Edits to a nanobody against a nucleoside triphosphate pyrophosphatase

The target is a nucleoside triphosphate pyrophosphatase, or possibly one domain of it, from an unclassified Candidatus Dependentiae bacterium.

Target sequence: MENILYLGSKSQARRQLLKDAQIKFVLVGQDADESLCDLCETLCETVSKIALYKMEHVVLPDGHHEGEICFVLTADTLTQNRDGSLSGKPTDRAHAISMIKSARAGAVVGTAFCLDKKIFRAGKWTLERRIEKYVDASYELDIQDEWIDIYLEKSFGSVASGAVAIEGYGEQFLKTINGSHSAIVGLPMFELRVAMQEFGFFKF

Starting nanobody, numbered sequentially along the chain: QVQLVESGGGLVQPGRSLRLSCAASGYDISKSFLAWYRQAPGKQRELVASISAGDTTWYADSVKGRFTISRDNGKNTVYLQMNSLKPEDTAVYYCNVNGNKYWGQGTQVTVSS

Backbone model:
């Protein structure tokens, strides 16, 4: 019987990371109204709280039998600018351009994930174990003025936190990186693999 | 109330080392973005080094390979180890927590023969 990973994220980048790692998953909805989540002062606390809040609102299909196990993954990503302010996704094109220009001087991306191991018991999913992890990276993304329109057209920059979408077309503008590349993309794959292995998700 | 106290500055000869410390009180830095800025006379304040909550570091090109930022969460303190100091490093150095939110009073570093 294969282990089932439910992904509570609409992010195309996170789906692609899992596909590239050959980790099968099933998309599920989550009813989180993130505007109701208390924000914190720090990047780490904010993304960690939002990832957990998303987990608490995941909508799972019913299990098939008593004792069935599933795994659930949620995540959140924000950018921290040099002035300490936090940035999510651009609200419009002008906002995306401002973020791109700011990123020339460097920024930090932080991604948190929440991974749950759940067991189906008495008609409902009950939490057996939870791992929460925060991972970040600093980077310089140098997109010159004449490249901005092309970058926004050919990358996911217009829908990515901090307008930073380094995967694919965006790789050629990444001047420097220190930390986790996949955390910038949207999901820290090394730390996720370690957590999933600890839960017994992988069969050897 | 939050206080950041820098120490370890001084006058040194070129090529020597200094270690700056910034002790925080009234605020837990363990999950914070931490930075060192500097300001030379007549110049704008510039970011020198930063360390994220996940211990990811960044350095200005002018200090790469010579300066190292670190933190000790147990002592609620952030450090800047400055090696191979140059006259161009002469400035007031400021500790910063969470971007523009909390600033220290600064410590003078002078690199001169």
């Amino acid at each position: 019987m294969e282990n089932i990973l439910y992904l509570g994220s609409k992010s195309q980048a996170r789906r692609q990371l899992l596909k590239d790692a050959q980790i099968k998953f099933v998309l599920v909805g989550q009813d989180a109204d993130e505007s109701l989540c208390d924000l914190c002062e720090t990047l780490c606390e904010t993304v960690s709280k939002i990832a957990l809040y998303k987990m608490e609102h995941v909508v799972l299909p019913d299990g098939h039998h008593e004792g069935e196990i599933c795994f659930v993954l949620t995540a959140d990503t924000l950018t921290q600018n040099r002035d300490g302010s936090l940035s999510g996704k651009p609200t419009d094109r002008a906002h995306a351009i401002s973020m791109i220009k700011s990123a020339r001087a460097g920024a930090v991306v932080g991604t948190a994930f929440c991974l749950d191991k759940k067991i189906f018991r008495a008609g409902k999913w009950t939490l057996e174990r939870r791992i929460e992890k925060y991972v970040d990276a600093s980077y310089e993304l140098d997109i010159q003025d004449e490249w901005i329109d092309i970058y926004l057209e050919k990358s996911f920059g217009s829908v990515a936190s901090g307008a930073v979408a380094i995967e694919g077309y965006g790789e050629q503008f990444l001047k420097t990186i220190n930390g986790s590349h996949s955390a910038i993309v949207g999901l820290p794959m090394f730390e996720l693999r370690v957590a999933m292995q600890e839960f017994g998700f992988f069969k050897f | 109330q939050v206080q950041l106290v820098e120490s370890g500055g001084g006058l040194v000869q070129p090529g020597r080392s200094l270690r700056l410390s910034c002790a925080a009180s009234g605020y837990d830095i363990s999950k914070s973005f931490l930075a060192w800025y500097r300001q030379a006379p007549g110049k704008q304040r510039e970011l020198v080094a930063s360390i994220s909550a996940g211990d990811t570091t960044w350095y200005a090109d002018s200090v790469k390979g010579r300066f190292t930022i670190s933190r000790d969460n147990g002592k609620n303190t952030v450090y800047l180890q400055m090696n191979s100091l140059k006259p161009e490093d002469t400035a007031v150095y400021y500790c910063n927590v969470n971007g523009n939110k909390y600033w220290g009073q600064g410590t003078q570093v002078t690199v001169s023969s």

All structures and binding outcomes here are computed rather than measured.

Mutant 1. Problem: The edit is K to L at position 31, in the binder's CDR1 loop. The starting design, which is the running best, has no reliable placement on the target, so K31 has no known partners. Is this edit a predicted upgrade for binding? Solution: No, it's a predicted downgrade. The mutant cannot be placed reliably either, so no contact explains why a hydrophobic side chain does worse than a charged one.

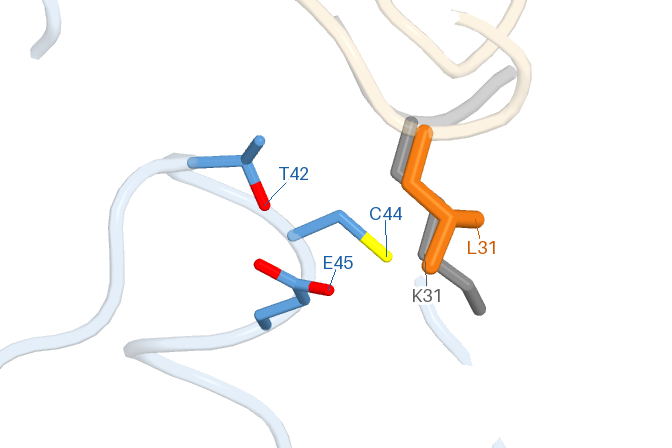
K to L at position 31 with target T42, C44 and E45; in the close-ups the old side chain is gray, the new one orange and target residues blue. Dashes in these pictures mark polar contacts in a single prediction; the text follows the consensus of the predictions, so the two can differ.

Mutant 2. Problem: Binder A53, in CDR2, has no established contacts. After A to W at position 53, how well is the binder expected to bind? Solution: Probably less well than before. Its position on the target stays uncertain. A large indole ring may be hard to accommodate where there was only a methyl group.

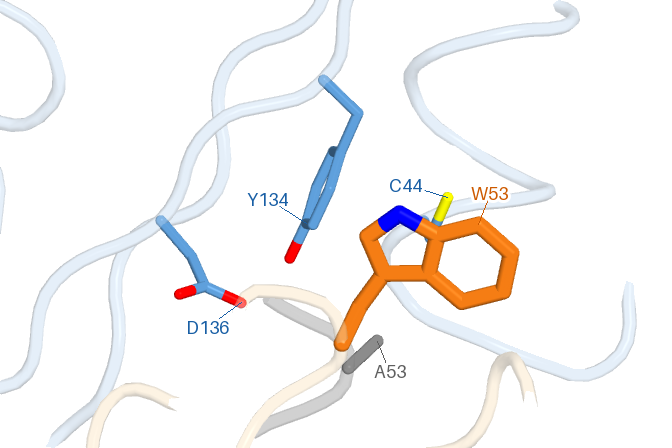
A to W at position 53, with target C44, Y134 and D136.

Mutant 3. Problem: What binder N100 touches from CDR3 is unknown. Claim: the variant with N to P at position 100 is a better predicted binder than the running best. Agree or disagree? Solution: Disagree; it is predicted to bind worse. No dependable complex emerges. Proline removes the backbone NH and limits backbone angles, which may disfavor a shape this short loop needs.

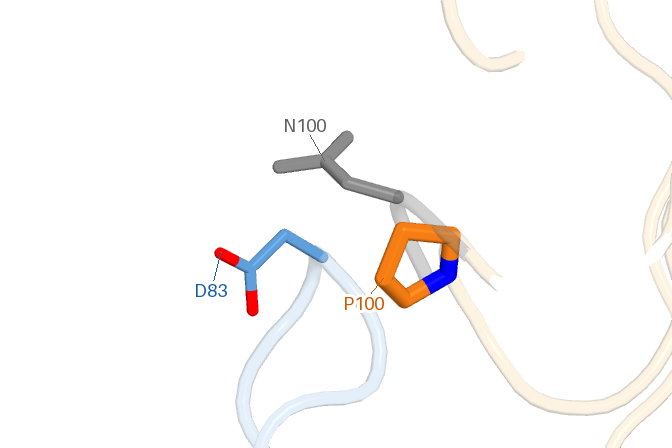
N to P at position 100, with target D83.

Mutant 4. Problem: Binder N98, also in CDR3, has no partners that can be assigned. Is N to S at position 98 a predicted upgrade over the running best? Solution: No, it's a predicted downgrade. The binding arrangement remains unresolved. Serine is polar but shorter than asparagine, so the loss of reach may matter.

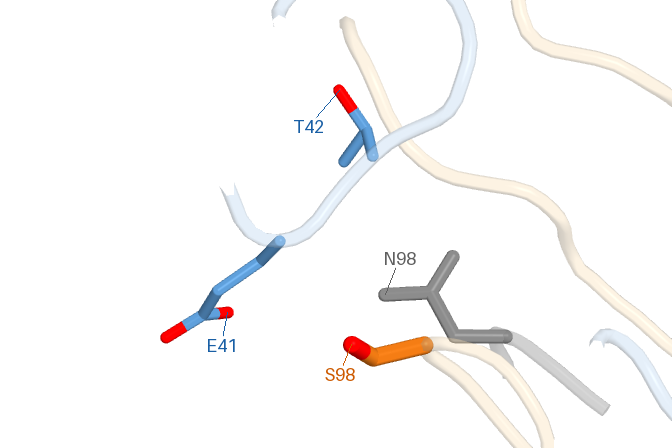
N to S at position 98, with target E41 and T42.

Mutant 5. Problem: N to D at position 98 keeps roughly the same shape and adds a negative charge. With the contacts of binder N98 unknown, how well is this mutant expected to bind? Solution: Probably about as well as before, and the running best stays. Neither version docks convincingly. Taken with the serine result, this hints that size or shape matters more here than charge.

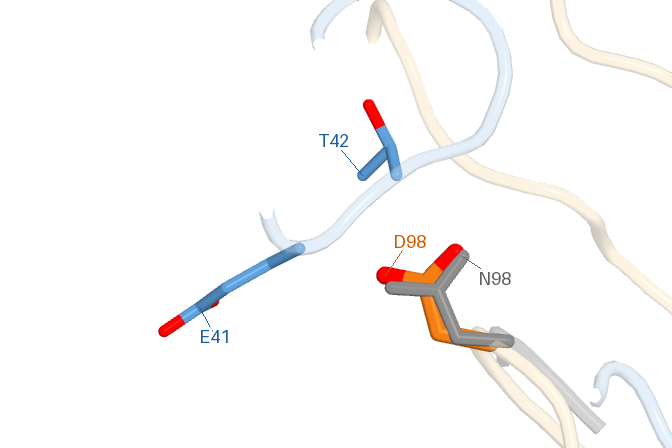
N to D at position 98, with target E41 and T42.

Mutant 6. Problem: Binder S52, in CDR2, cannot be paired with any target residue. Claim: S to G at position 52 improves predicted binding. Agree or disagree? Solution: Disagree; modelled binding is worse. There is still no trustworthy interface to inspect. Glycine gives up the hydroxyl and frees the backbone, which could leave the loop less well organized.

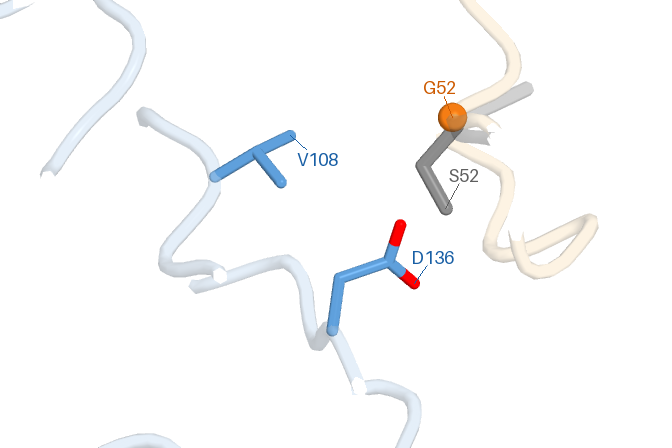
S to G at position 52, with target V108 and D136.

Mutant 7. Problem: Binder T57, further along CDR2, has no known contacts. Is T to Y at position 57 a predicted upgrade over the running best? Solution: No, it's a predicted downgrade. The mutant finds no clear site on the target. Tyrosine keeps a hydroxyl but carries it on a large ring, and that bulk may be unwelcome.

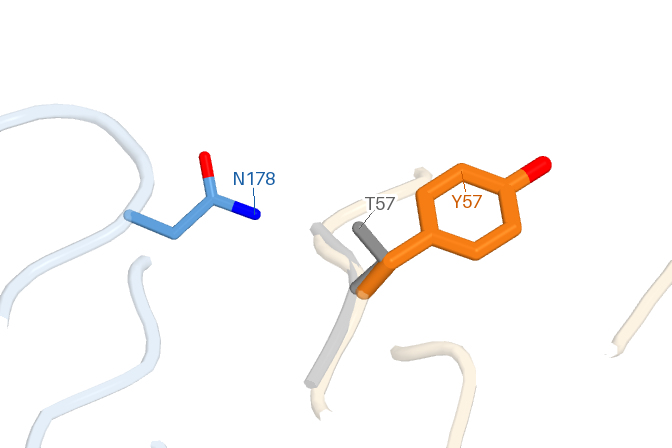
T to Y at position 57, with target N178.

Mutant 8. Problem: K to G at position 31 removes a CDR1 side chain whose partners are undetermined. After this edit, how well is the binder expected to bind? Solution: Probably less well than before. The docking stays ambiguous. Leucine and glycine both fall short, so lysine's length or charge may contribute something that neither supplies.

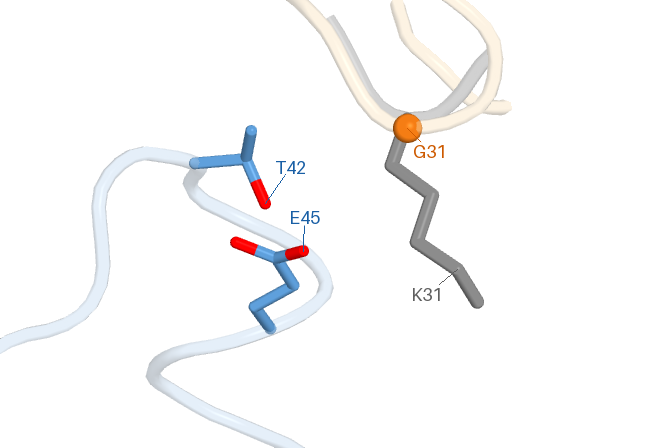
K to G at position 31, with target T42 and E45.

Mutant 9. Problem: No contacts can be assigned to binder Y102, at the end of CDR3. Claim: Y to F at position 102 gives a better predicted binder. Agree or disagree? Solution: Disagree; it is computed to bind worse. The mutant's placement is doubtful too. The edit removes only the hydroxyl, which suggests that this group is useful, perhaps for hydrogen bonding.

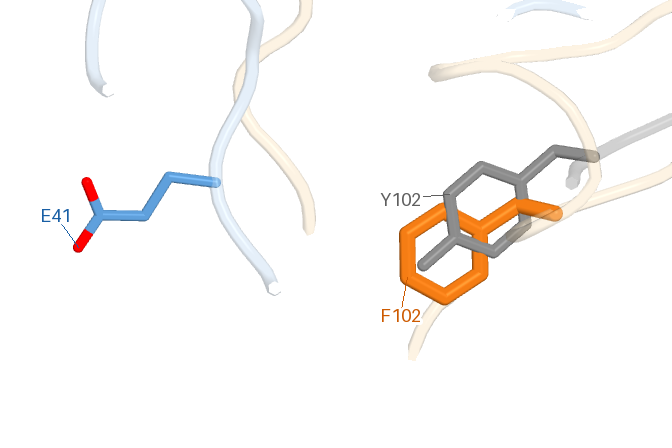
Y to F at position 102, with target E41.

Mutant 10. Problem: Binder S32, in CDR1, has no identifiable partner. Is S to T at position 32 an upgrade for predicted binding? Solution: No, it's a predicted downgrade. The complex is too uncertain for contacts to explain this. Threonine keeps the hydroxyl, so its extra methyl group may crowd the loop.

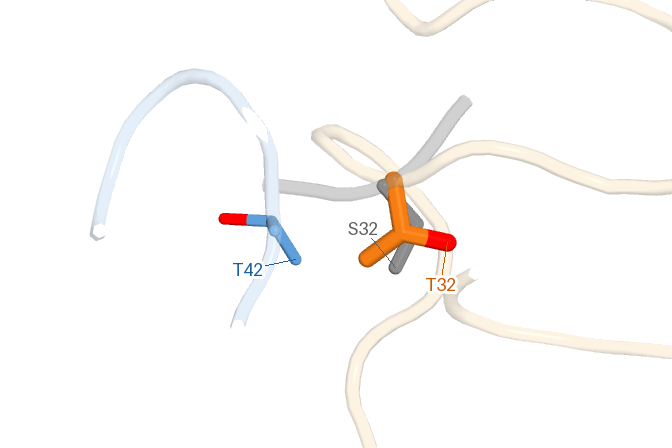
S to T at position 32, with target T42.

Mutant 11. Problem: The contacts of binder A53 in CDR2 remain unknown. After A to P at position 53, how well is the binder expected to bind? Solution: Probably less well than before. Again no credible binding mode appears. Proline is compact, so bulk alone is unlikely to explain both this result and the tryptophan one; backbone shape may also count.

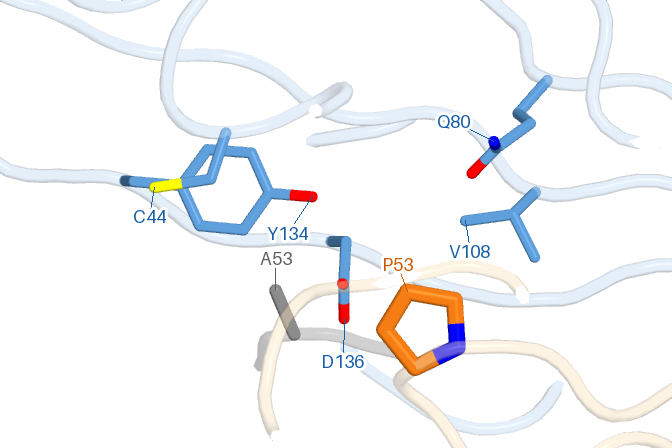
A to P at position 53, with target C44, Q80, V108, Y134 and D136.

Mutant 12. Problem: K to N at position 31 puts a neutral amide in place of the binder's lysine, whose contacts are unresolved. Claim: this variant is a better predicted binder than the running best. Agree or disagree? Solution: Disagree; it is expected to bind worse, and its orientation is uncertain. Leucine, glycine and asparagine all lack lysine's reach and positive charge, though no contact shows whether either is the cause.

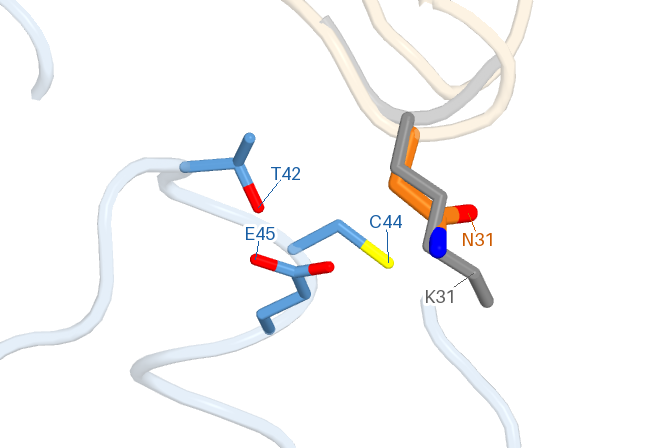
K to N at position 31, with target T42, C44 and E45.

Mutant 13. Problem: A to K at position 53 places a long, charged side chain at a binder CDR2 site with no defined partners. Is it a predicted upgrade? Solution: No, it's a predicted downgrade, with no reliable fit to the target. Tryptophan, proline and lysine all do worse than alanine, suggesting a preference for a small residue that leaves the backbone unconstrained.

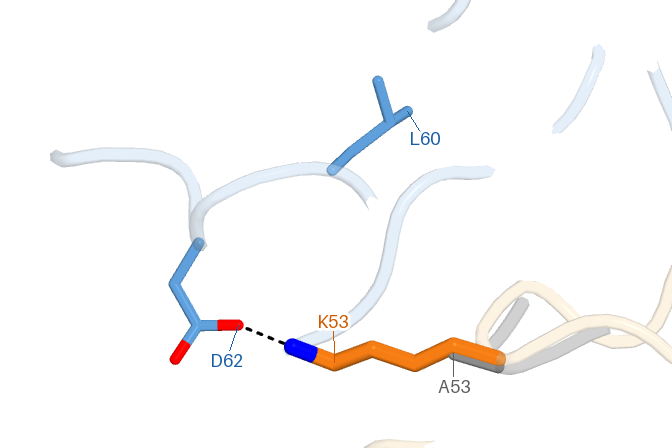
A to K at position 53, with the old binder laid onto the new pose and target L60 and D62 drawn.

Mutant 14. Problem: T to S at position 57 removes a methyl group from a binder CDR2 residue with no established contacts. After this edit, how well is the binder expected to bind? Solution: Probably far better than before, and this mutant becomes the running best. The nanobody now takes up a defined position, yet S57 makes no consistent contact with the target, so its contacts do not explain the gain. With tyrosine worse and serine better than threonine, a smaller side chain may help indirectly by letting CDR2 present its other residues.

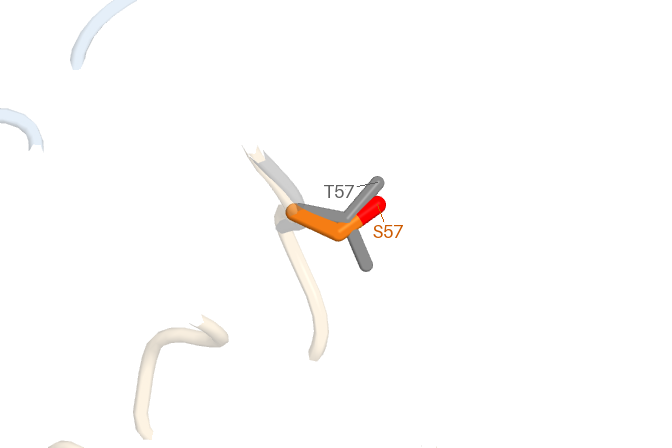
T to S at position 57, with the old binder laid onto the new pose and no target residue near enough to draw.

Mutant 15. Problem: In the running best, which carries S57, binder Y27 in CDR1 hydrogen-bonds to target E41 and lies against it. Claim: Y to H at position 27 gives a better predicted binder. Agree or disagree? Solution: Disagree; it is predicted to bind far worse and is not kept. The defined placement is lost, so no contacts can be given for H27. Histidine can also donate a hydrogen bond, but its shorter side chain may fail to match tyrosine's reach and packing at the glutamate.

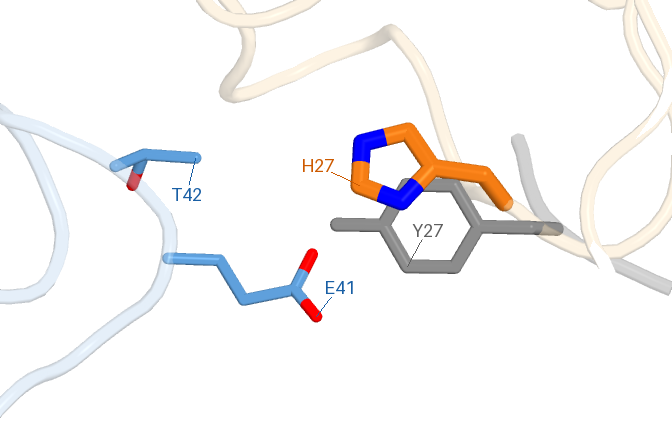
Y to H at position 27, with target E41 and T42.

Mutant 16. Problem: Binder G99, in CDR3 of the running best, only grazes target D83. Is G to S at position 99 a predicted upgrade for binding? Solution: Yes, it's a predicted upgrade, and it becomes the running best, retaining S57. S99 hydrogen-bonds to the backbone of target D83 and rests against target G84. A small polar side chain likely suits this spot because G84, having no side chain, leaves the nearby backbone accessible. Serine may also steady the binder's loop.

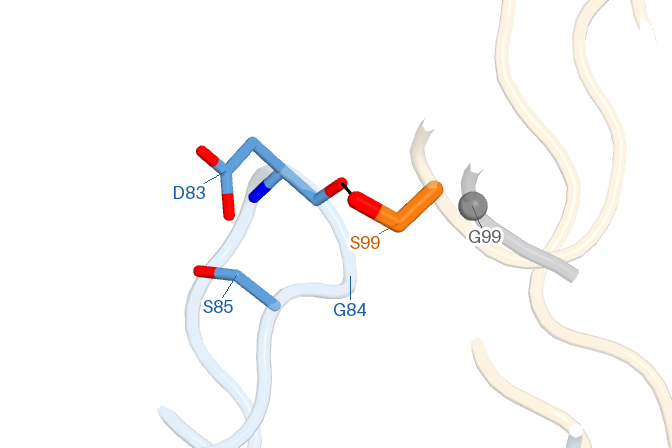
G to S at position 99, with target D83, G84 and S85.

The best design overall combines T to S at position 57 with G to S at position 99. It is predicted to bind far better than the start, and its modelled interface is moderately confident.

Final sequence: QVQLVESGGGLVQPGRSLRLSCAASGYDISKSFLAWYRQAPGKQRELVASISAGDTSWYADSVKGRFTISRDNGKNTVYLQMNSLKPEDTAVYYCNVNSNKYWGQGTQVTVSS

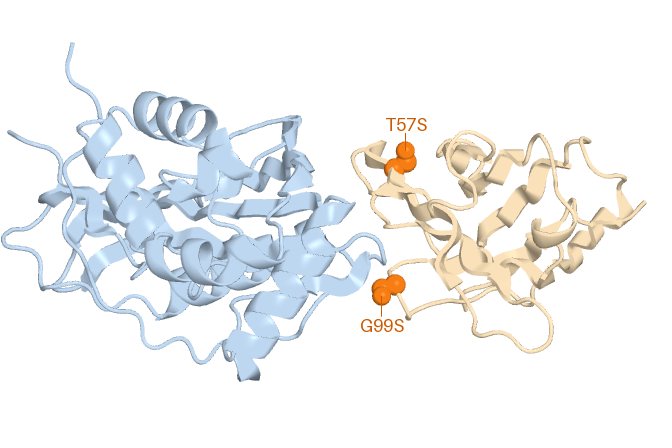
The whole final complex, with the target pale blue, the binder pale orange and the side chains that differ from the start as orange spheres.

What does this target want from a binder? At its loop residue E41, the predictions favor tyrosines, which offer both a hydroxyl and a ring to pack with. Binder Y27 and Y102 each hydrogen-bond to E41 and lie against it, with N98 and K101 also in contact. The Y102 bond fits the earlier predicted cost of phenylalanine there.

Along target Q80 to G84, the predictions favor hydrophobic cover together with small polar residues that reach the backbone. Binder F33 lies across Q80, R82, D83 and G84, and framework L47 meets R82 and D83. Binder S50 and S99 hydrogen-bond to the backbones of target R82 and D83, respectively.

Nearby, the large ring of binder W58 covers target R82 and G106 to V108, and W58 also hydrogen-bonds to the backbone of A105. Binder T56 touches and hydrogen-bonds to target S138. Positions 33, 47, 50, 56, 58 and 101 were never edited, so their roles rest on the modelled structure alone.

The predictions favor serine at binder positions 57 and 99, and argue most strongly against histidine at 27. They also favor keeping K31, S32, S52, A53, N100 and Y102, and avoiding tyrosine at 57 and serine at 98. Those lessons are less secure, because they come from mutants with no reliable placement on the target.